The nanobody covered a glutamate-rich helical face of an archaeal CRM domain-containing protein, together with the neighbouring loops and a few aliphatic side chains lying between them.

Target sequence: MSALRKRDTKGSKFCAWCQEMKEIPANIRRMAHDRDFRVTLRIGRSGLSDAMYDELNAQLSSRKVVKIKINKGLTDEREERRQIFEEIAERTGSVLVDARGNVAIYWLK

Starting nanobody: QLQLVESGGGLVQAGGSMRLSCAASRNIIFFRMGWHRQAPGKQRELVAKIFRRYIKYADSVKGRFTISRDNTKNTVYLQMNSLKVEDTAVYYCAANDLRTGEPYWGQGTQVTVSS

Computed backbone of the complex, before any changes:
């Protein structure tokens, strides 16, 4: 809550709604941590192309929960990699469920 | 295509301050933006870079320089404080398009720090 208050008045501490903090449903977390849940999209050296987003959006529309892996060469810095994963969530309108190493899991509500 | 135009360089006394600006020809929200510099006889080196909330500085400028961006103006800034003679260089604005991997460079602006 303090981080939101550092911005402008739009992010005040009194929050009539806290949907940005909404919990990930238990069934979604179970799907994401299933041992058989495999990476179905690998992002290569060409980066976050329009073709990559087209494919990811198609998978999210079909499966709702998608696991991706990015190429190590896209960034070698953990903090930047987190920002890339968040960018992908924003561009696809999905929720970043989990991120570990070069792997991230997204859920389309 | 992205065009980058630096401004704000010039002559400044040691201990002084200067702000560089980099105007981009279009939206930079999806770009890794940064500043590099090249002193005479040396290789171009990273000064600072920014992508979303991630910011990194070269050790030699940490605590003295601040990178920031204004996405509404498609502009990236480098605030340089406590300037030293060794900060004398041509400063280049850089962008990396994360969609294609393609790099973009400005033409550079000279910063000269006199003692």
């Amino acid at each position: 809550m303090s981080a939101l208050r550092k911005r402008d008045t739009k992010g005040s501490k009194f929050c009539a709604w806290c949907q940005e903090m909404k919990e990930i449903p238990a069934n979604i977390r179970r799907m994401a941590h299933d041992r058989d849940f495999r990476v179905t999209l690998r992002i290569g050296r060409s980066g976050l192309s329009d073709a990559m987003y087209d494919e990811l959006n198609a998978q999210l529309s079909s499966r709702k929960v998608v696991k991706i892996k990015i190429n190590k060469g896209l960034t070698d810095e953990r903090e930047e990699r987190r920002q890339i994963f968040e960018e992908i969530a924003e561009r696809t309108g999905s929720v970043l469920v989990d991120a570990r190493g070069n792997v991230a899991i997204y859920w389309l509500k | 295509q992205l065009q980058l135009v630096e401004s704000g360089g010039g002559l400044v006394q040691a201990g002084g301050s200067m702000r560089l600006s980099c105007a981009a020809s279009r939206n930079i929200i999806f770009f890794r933006m940064g500043w590099h510099r090249q002193a005479p006889g040396k290789q171009r080196e990273l000064v600072a870079k920014i992508f979303r909330r991630y910011i990194k500085y070269a050790d030699s400028v940490k605590g003295r320089f601040t990178i920031s961006r204004d996405n509404t103006k498609n502009t990236v800034y480098l605030q340089m404080n406590s300037l030293k003679v060794e900060d004398t260089a041509v400063y280049y604005c850089a962008a990396n398009d994360l969609r294609t991997g393609e790099p973009y460079w400005g033409q550079g602006t000279q910063v000269t720090v006199s003692s």

All structures were generated by a model, and all outcomes were computed from them rather than measured. Residues were numbered sequentially along each chain, without an antibody numbering scheme. Each step made substitutions in the parent, meaning the best nanobody up to that point, and only an improvement replaced it.

Step 1, Arg52Thr/Arg53Asn in CDR2, gave a far poorer predicted binder. In the parent, Arg52 had formed salt bridges with the target's Glu86, Glu87 and Glu90 and hydrogen bonds to both the side chain and backbone of Gln83. The binder's Arg53 had also paired with target Glu86. The variant could not be placed reliably. Short, neutral side chains probably lacked the reach and charge for this acidic stretch, though the two effects were not separated.

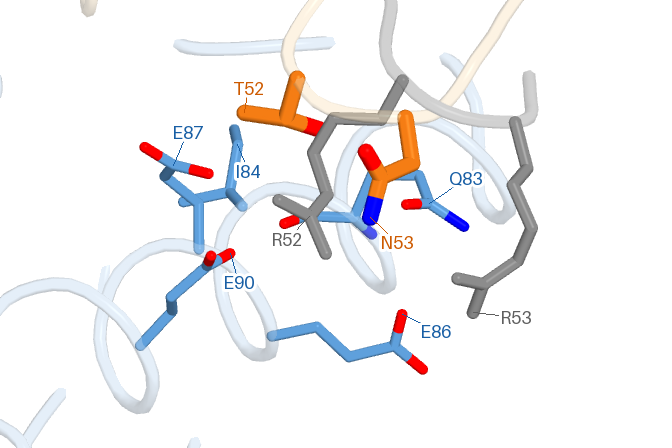
Arg52Thr/Arg53Asn, with old side chains in gray, new ones in orange, and target Gln83, Glu86, Glu87 and Glu90 in blue. Each close-up shows one of several predicted models, with close polar atoms joined by dashes; a bond that most other predictions lack is treated as absent in the text.

In step 2, Arg52His sent computed binding sharply down, and the model found no dependable arrangement for the complex. Replacing this arginine was therefore costly even with its neighbour intact. Histidine is shorter and mostly uncharged at neutral pH, so it was presumably unable to span the target's glutamate cluster.

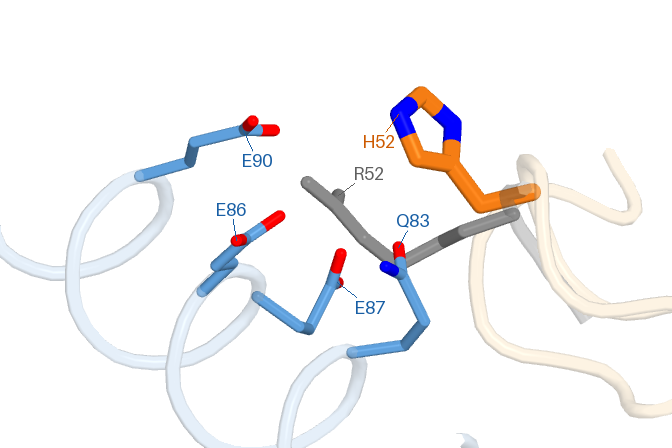
Arg52His, laid onto the parent's pose, beside target Gln83, Glu86, Glu87 and Glu90.

Step 3 combined CDR2 and CDR3 changes in Phe51Trp/Arg99Glu, which greatly underperformed in silico. The parent's Phe51 had rested against target Gln83 and Ile84, and its Arg99 against target Leu48, whereas the variant's position was uncertain. The larger ring may have crowded the helix, or the new carboxylate may have been repelled by the target's nearby Asp50.

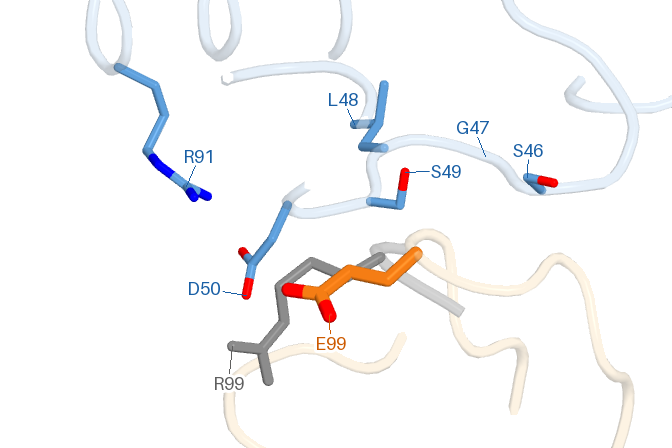
Arg99Glu near target Leu48, Ser49, Asp50 and Arg91.

Leu98His, in CDR3, made the nanobody of step 4 much less likely to bind, by the model. Leu98 had shared a main-chain hydrogen bond with target Leu48, and no trustworthy complex emerged with histidine. Since histidine could in principle make the same bond, the likelier problem was a polar ring close to the target's hydrophobic Leu48 and Ile84.

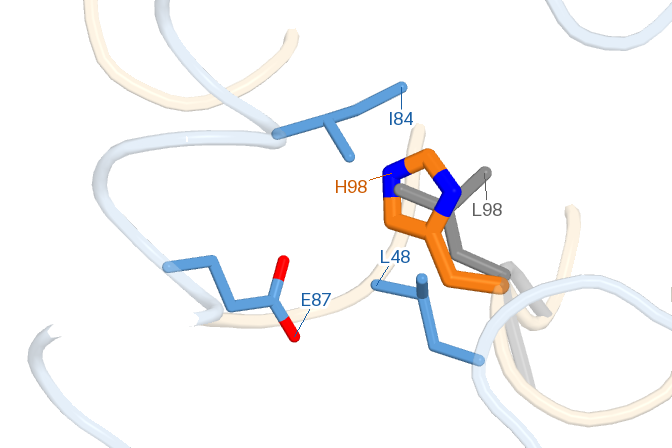
Leu98His with target Leu48, Ile84 and Glu87.

Step 5, Arg99Gln, left computed binding about level. Glutamine kept the contact with target Leu48 and added a hydrogen bond to Asp50, which suggested that a flexible, polar side chain could serve here without a positive charge. The starting design remained the parent.

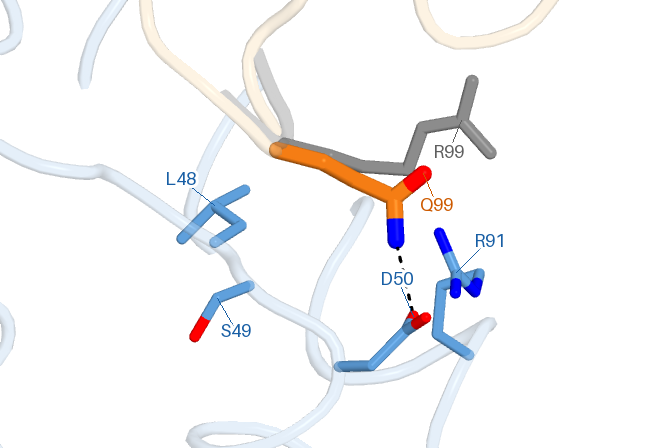
Arg99Gln beside target Leu48, Ser49 and Asp50.

With Phe51Asn in step 6, the modelled interface deteriorated severely. The ring that had covered target Gln83 and Ile84 was gone, and the nanobody had no well-defined placement. A small amide probably offered too little nonpolar surface for this part of the helix.

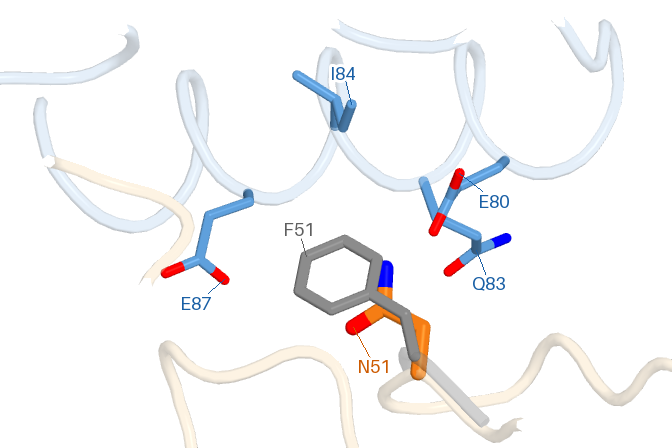
Phe51Asn, overlaid on the parent's pose, with target Glu80, Gln83, Ile84 and Glu87.

Step 7, Tyr54Phe in CDR2, produced a better predicted binder and became the parent. Tyrosine had lain against target Glu77, Glu79 and Glu80 and hydrogen-bonded to Glu77. Phenylalanine kept the packing and gave up the bond. The contacts alone did not explain the gain, although a hydroxyl can cost more to strip of water than its hydrogen bond returns.

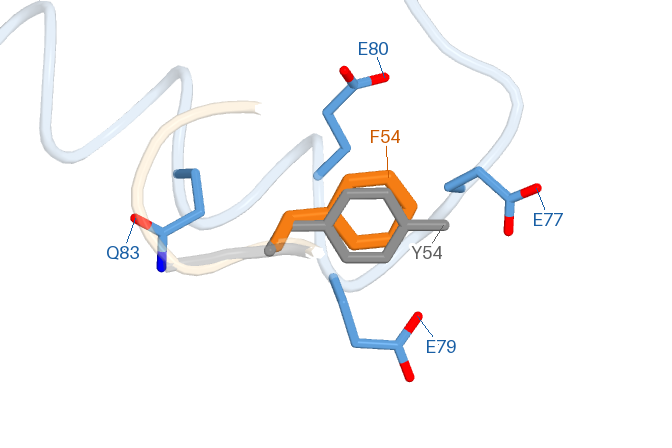
Tyr54Phe against target Glu77, Glu79 and Glu80.

Step 8 introduced Arg32Thr in CDR1, and computed binding fell steeply. Arginine had hydrogen-bonded to the backbone of target Leu74 while lying against Glu80 and forming a salt bridge with it. Threonine made only a hydrogen bond to Glu80. A new contact between binder Leu98 and target Ile84 apparently could not offset the lost reach and charge.

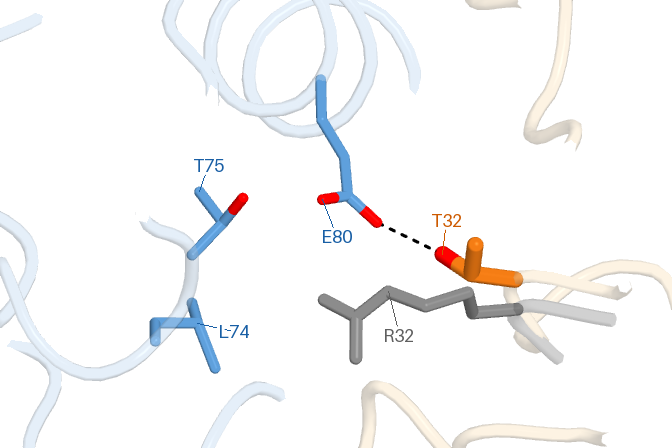
Arg32Thr with target Leu74, Thr75 and Glu80.

Lys49His/Arg53Gln, the CDR2 pair of step 9, underperformed the parent by a wide margin in silico. The binder's Lys49 had formed a salt bridge with target Glu77, and its Arg53 another with target Glu86. The model could not settle on a position for the variant. Removing two positive charges opposite an acidic surface was a plausible cause, but the share of each was unknown.

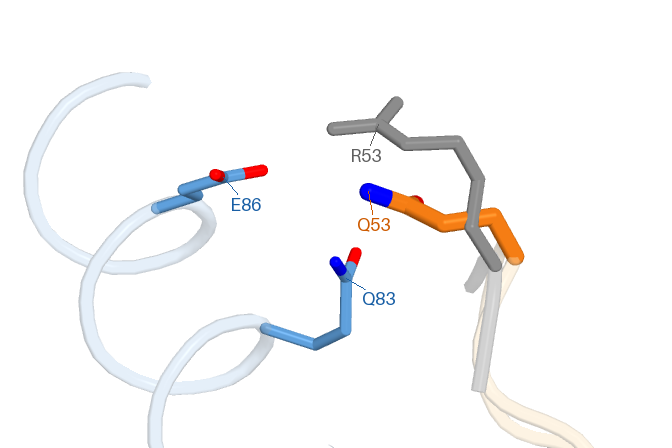
Arg53Gln, laid onto the parent's pose, near target Gln83 and Glu86.

In step 10, Leu98Tyr gave a poorer predicted binder. Tyrosine preserved the main-chain bond to target Leu48, pressed against Glu80 and Ile84, and hydrogen-bonded to Glu80. Meanwhile, the binder's Phe51 lost its own contact with that glutamate. As with histidine, a ring bearing a polar group seemed to suit this site less well than leucine, here perhaps by intruding on a neighbour.

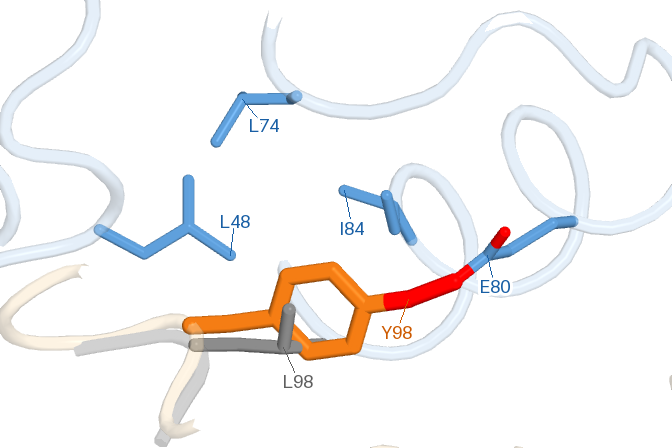
Leu98Tyr among target Leu48, Leu74, Glu80 and Ile84.

Step 11, Phe54Arg, was far less likely to bind, by the model. The phenyl ring had lain across target Glu77, Glu79 and Glu80, and arginine yielded no credible complex despite its complementary charge. This site appeared to reward a flat ring against the glutamates' carbon atoms more than a cation near their carboxylates.

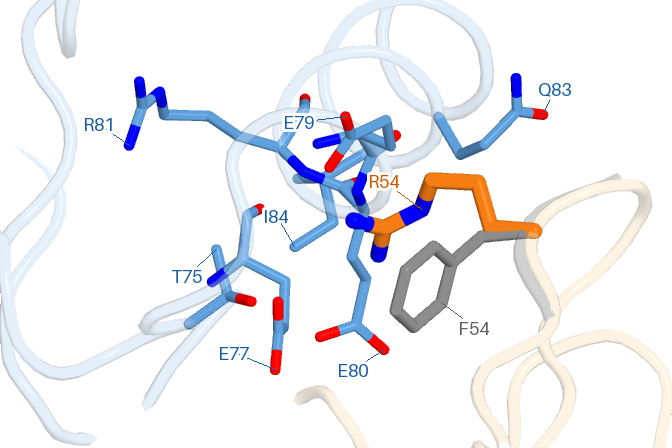
Phe54Arg, superimposed on the parent's pose, with target Glu77, Glu79, Glu80 and Arg81.

Phe54Lys/Arg99Gln followed in step 12, and the modelled interface deteriorated greatly. With no reliable placement, the fate of the contacts with target Glu77, Glu79, Glu80 and Leu48 could not be read. Arg99Gln alone had been neutral in the earlier parent, so suspicion fell mainly on the loss of the ring at binder position 54.

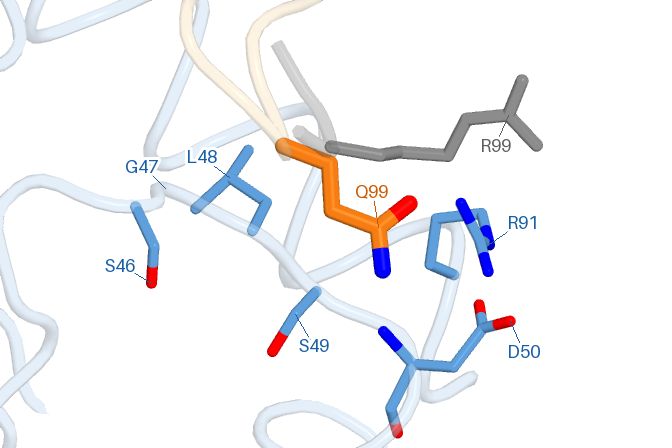
Arg99Gln, laid onto the parent's pose, near target Leu48, Ser49 and Asp50.

Step 13, Arg53Tyr, performed about as well as the parent in silico and was not carried forward. Tyrosine lost the salt bridge to target Glu86, but kept its backbone hydrogen bond to Gln83 and leaned against that residue. Either the salt bridge contributed little or the new packing made up for it.

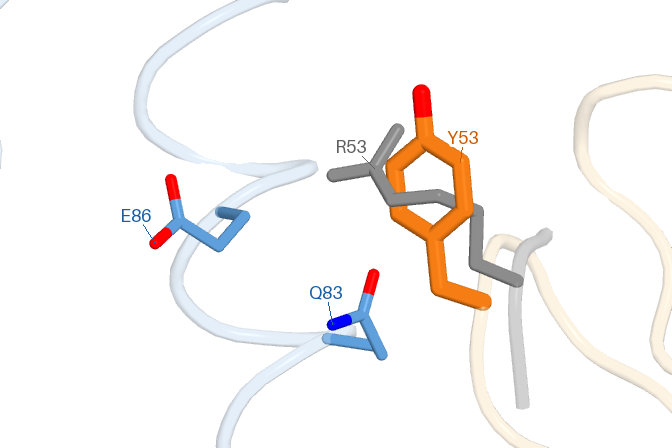
Arg53Tyr beside target Gln83 and Glu86.

In step 14, Phe54Ser/Arg99Glu drove computed binding far down. The variant had no convincing docked position. Serine was probably too small to replace the ring against target Glu77, Glu79 and Glu80, and the new glutamate brought a like charge toward target Asp50. Neither substitution was tested alone.

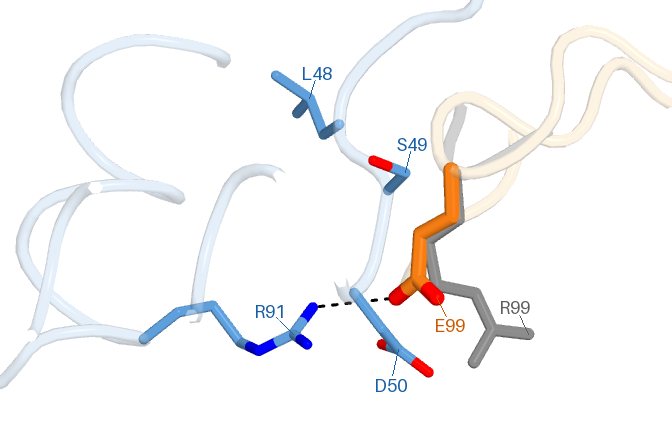
Arg99Glu with target Leu48, Ser49, Asp50 and Arg91.

Step 15 paired CDR1 and CDR3 changes in Phe30Gly/Thr100Asn, and the modelled interface improved, making this the parent. The binder's Phe30 had rested on target Glu87 and Arg91, whereas glycine only grazed Glu87. Binder residue 100 made marginal contact with target Ser46 both before and after. Elsewhere, the binder's Leu98 gained packing against target Leu48 and Ile84. The pair may have let CDR3 settle more closely, but neither substitution could be credited separately.

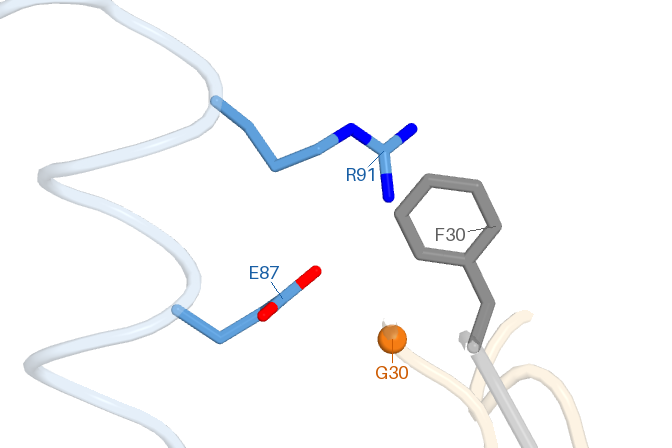
Phe30Gly beside target Glu87 and Arg91.

Arg99Trp, in step 16, made a much poorer predicted binder. In this parent, Arg99 had formed a salt bridge with target Asp50. Tryptophan instead lodged against the target's Ile43, Gly47, Leu48, Ile70 and Leu74, while binder Leu98 lost both its main-chain bond and its packing with Leu48. The bulky ring seemed to win its hydrophobic contacts at the expense of the loop's alignment.

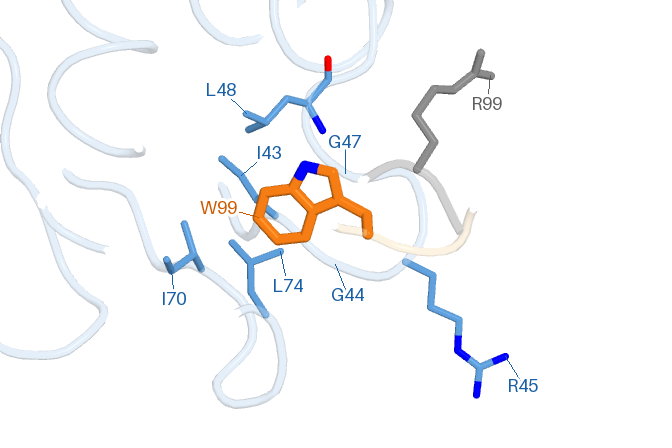
Arg99Trp, with the parent laid onto the new pose, among target Ile43, Gly47, Leu48, Ile70 and Leu74.

Step 17, Arg52Tyr/Phe54Lys, underperformed heavily in silico. It removed both the arginine paired with target Glu86, Glu87 and Glu90 and the ring lying on Glu77, Glu79 and Glu80, and the model could not position the result with confidence. CDR2 kept its net charge, which suggested that the placement of the cation and the ring mattered more than the overall composition.

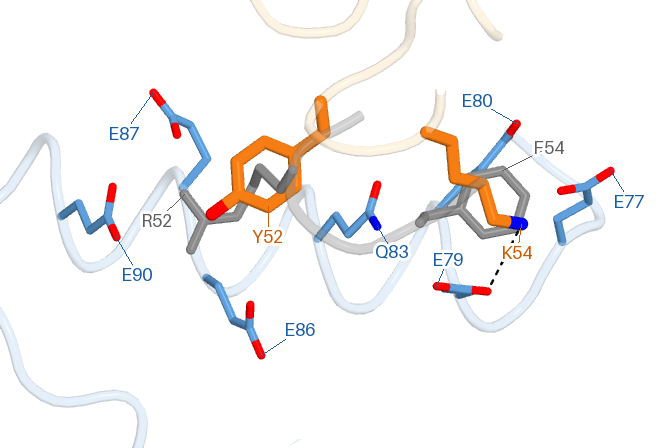
Arg52Tyr/Phe54Lys with target Glu77, Glu79, Glu80, Gln83, Glu86, Glu87 and Glu90.

The best design overall was that of step 15, carrying Phe30Gly/Tyr54Phe/Thr100Asn. It was a far better predicted binder than the start, and its interface was modelled with confidence.

Final nanobody: QLQLVESGGGLVQAGGSMRLSCAASRNIIGFRMGWHRQAPGKQRELVAKIFRRFIKYADSVKGRFTISRDNTKNTVYLQMNSLKVEDTAVYYCAANDLRNGEPYWGQGTQVTVSS

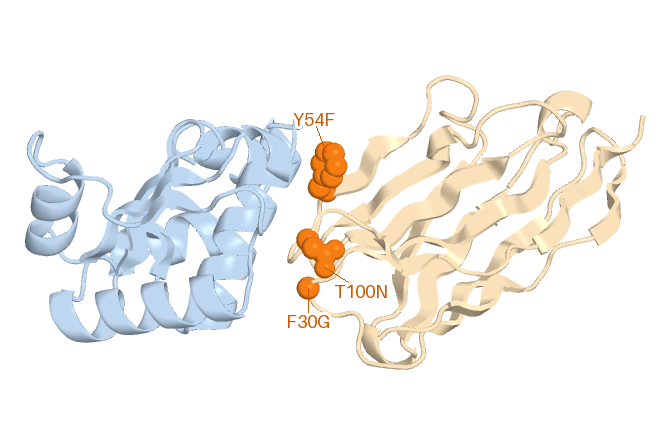
The whole final complex, with the target in pale blue, the binder in pale orange and the Phe30Gly/Tyr54Phe/Thr100Asn positions as orange spheres.

Against this target, the predictions favored long, positively charged side chains at specific sites: binder Arg52 facing target Glu86, Glu87 and Glu90, and binder Arg32 reaching target Glu80 and the Leu74 backbone. The binder's Arg53, Lys56 and Arg99 added salt bridges to target Glu86, Glu77 and Asp50, respectively, although earlier parents tolerated tyrosine at 53 and glutamine at 99, and Lys56 was never varied.

Between those charges, the predictions favored nonpolar side chains on the binder: Phe51 over target Gln83 and Ile84, Phe54 across target Glu77, Glu79 and Glu80, and Leu98 against target Leu48 and Ile84 with its main-chain bond intact. Glycine at binder position 30 and asparagine at 100 were favored as a pair. The choices to avoid, by the model, were neutral replacements like those tried at 32 and 52, a small polar residue at 51, a cation in place of the ring at 54, polar rings at 98, and tryptophan at 99.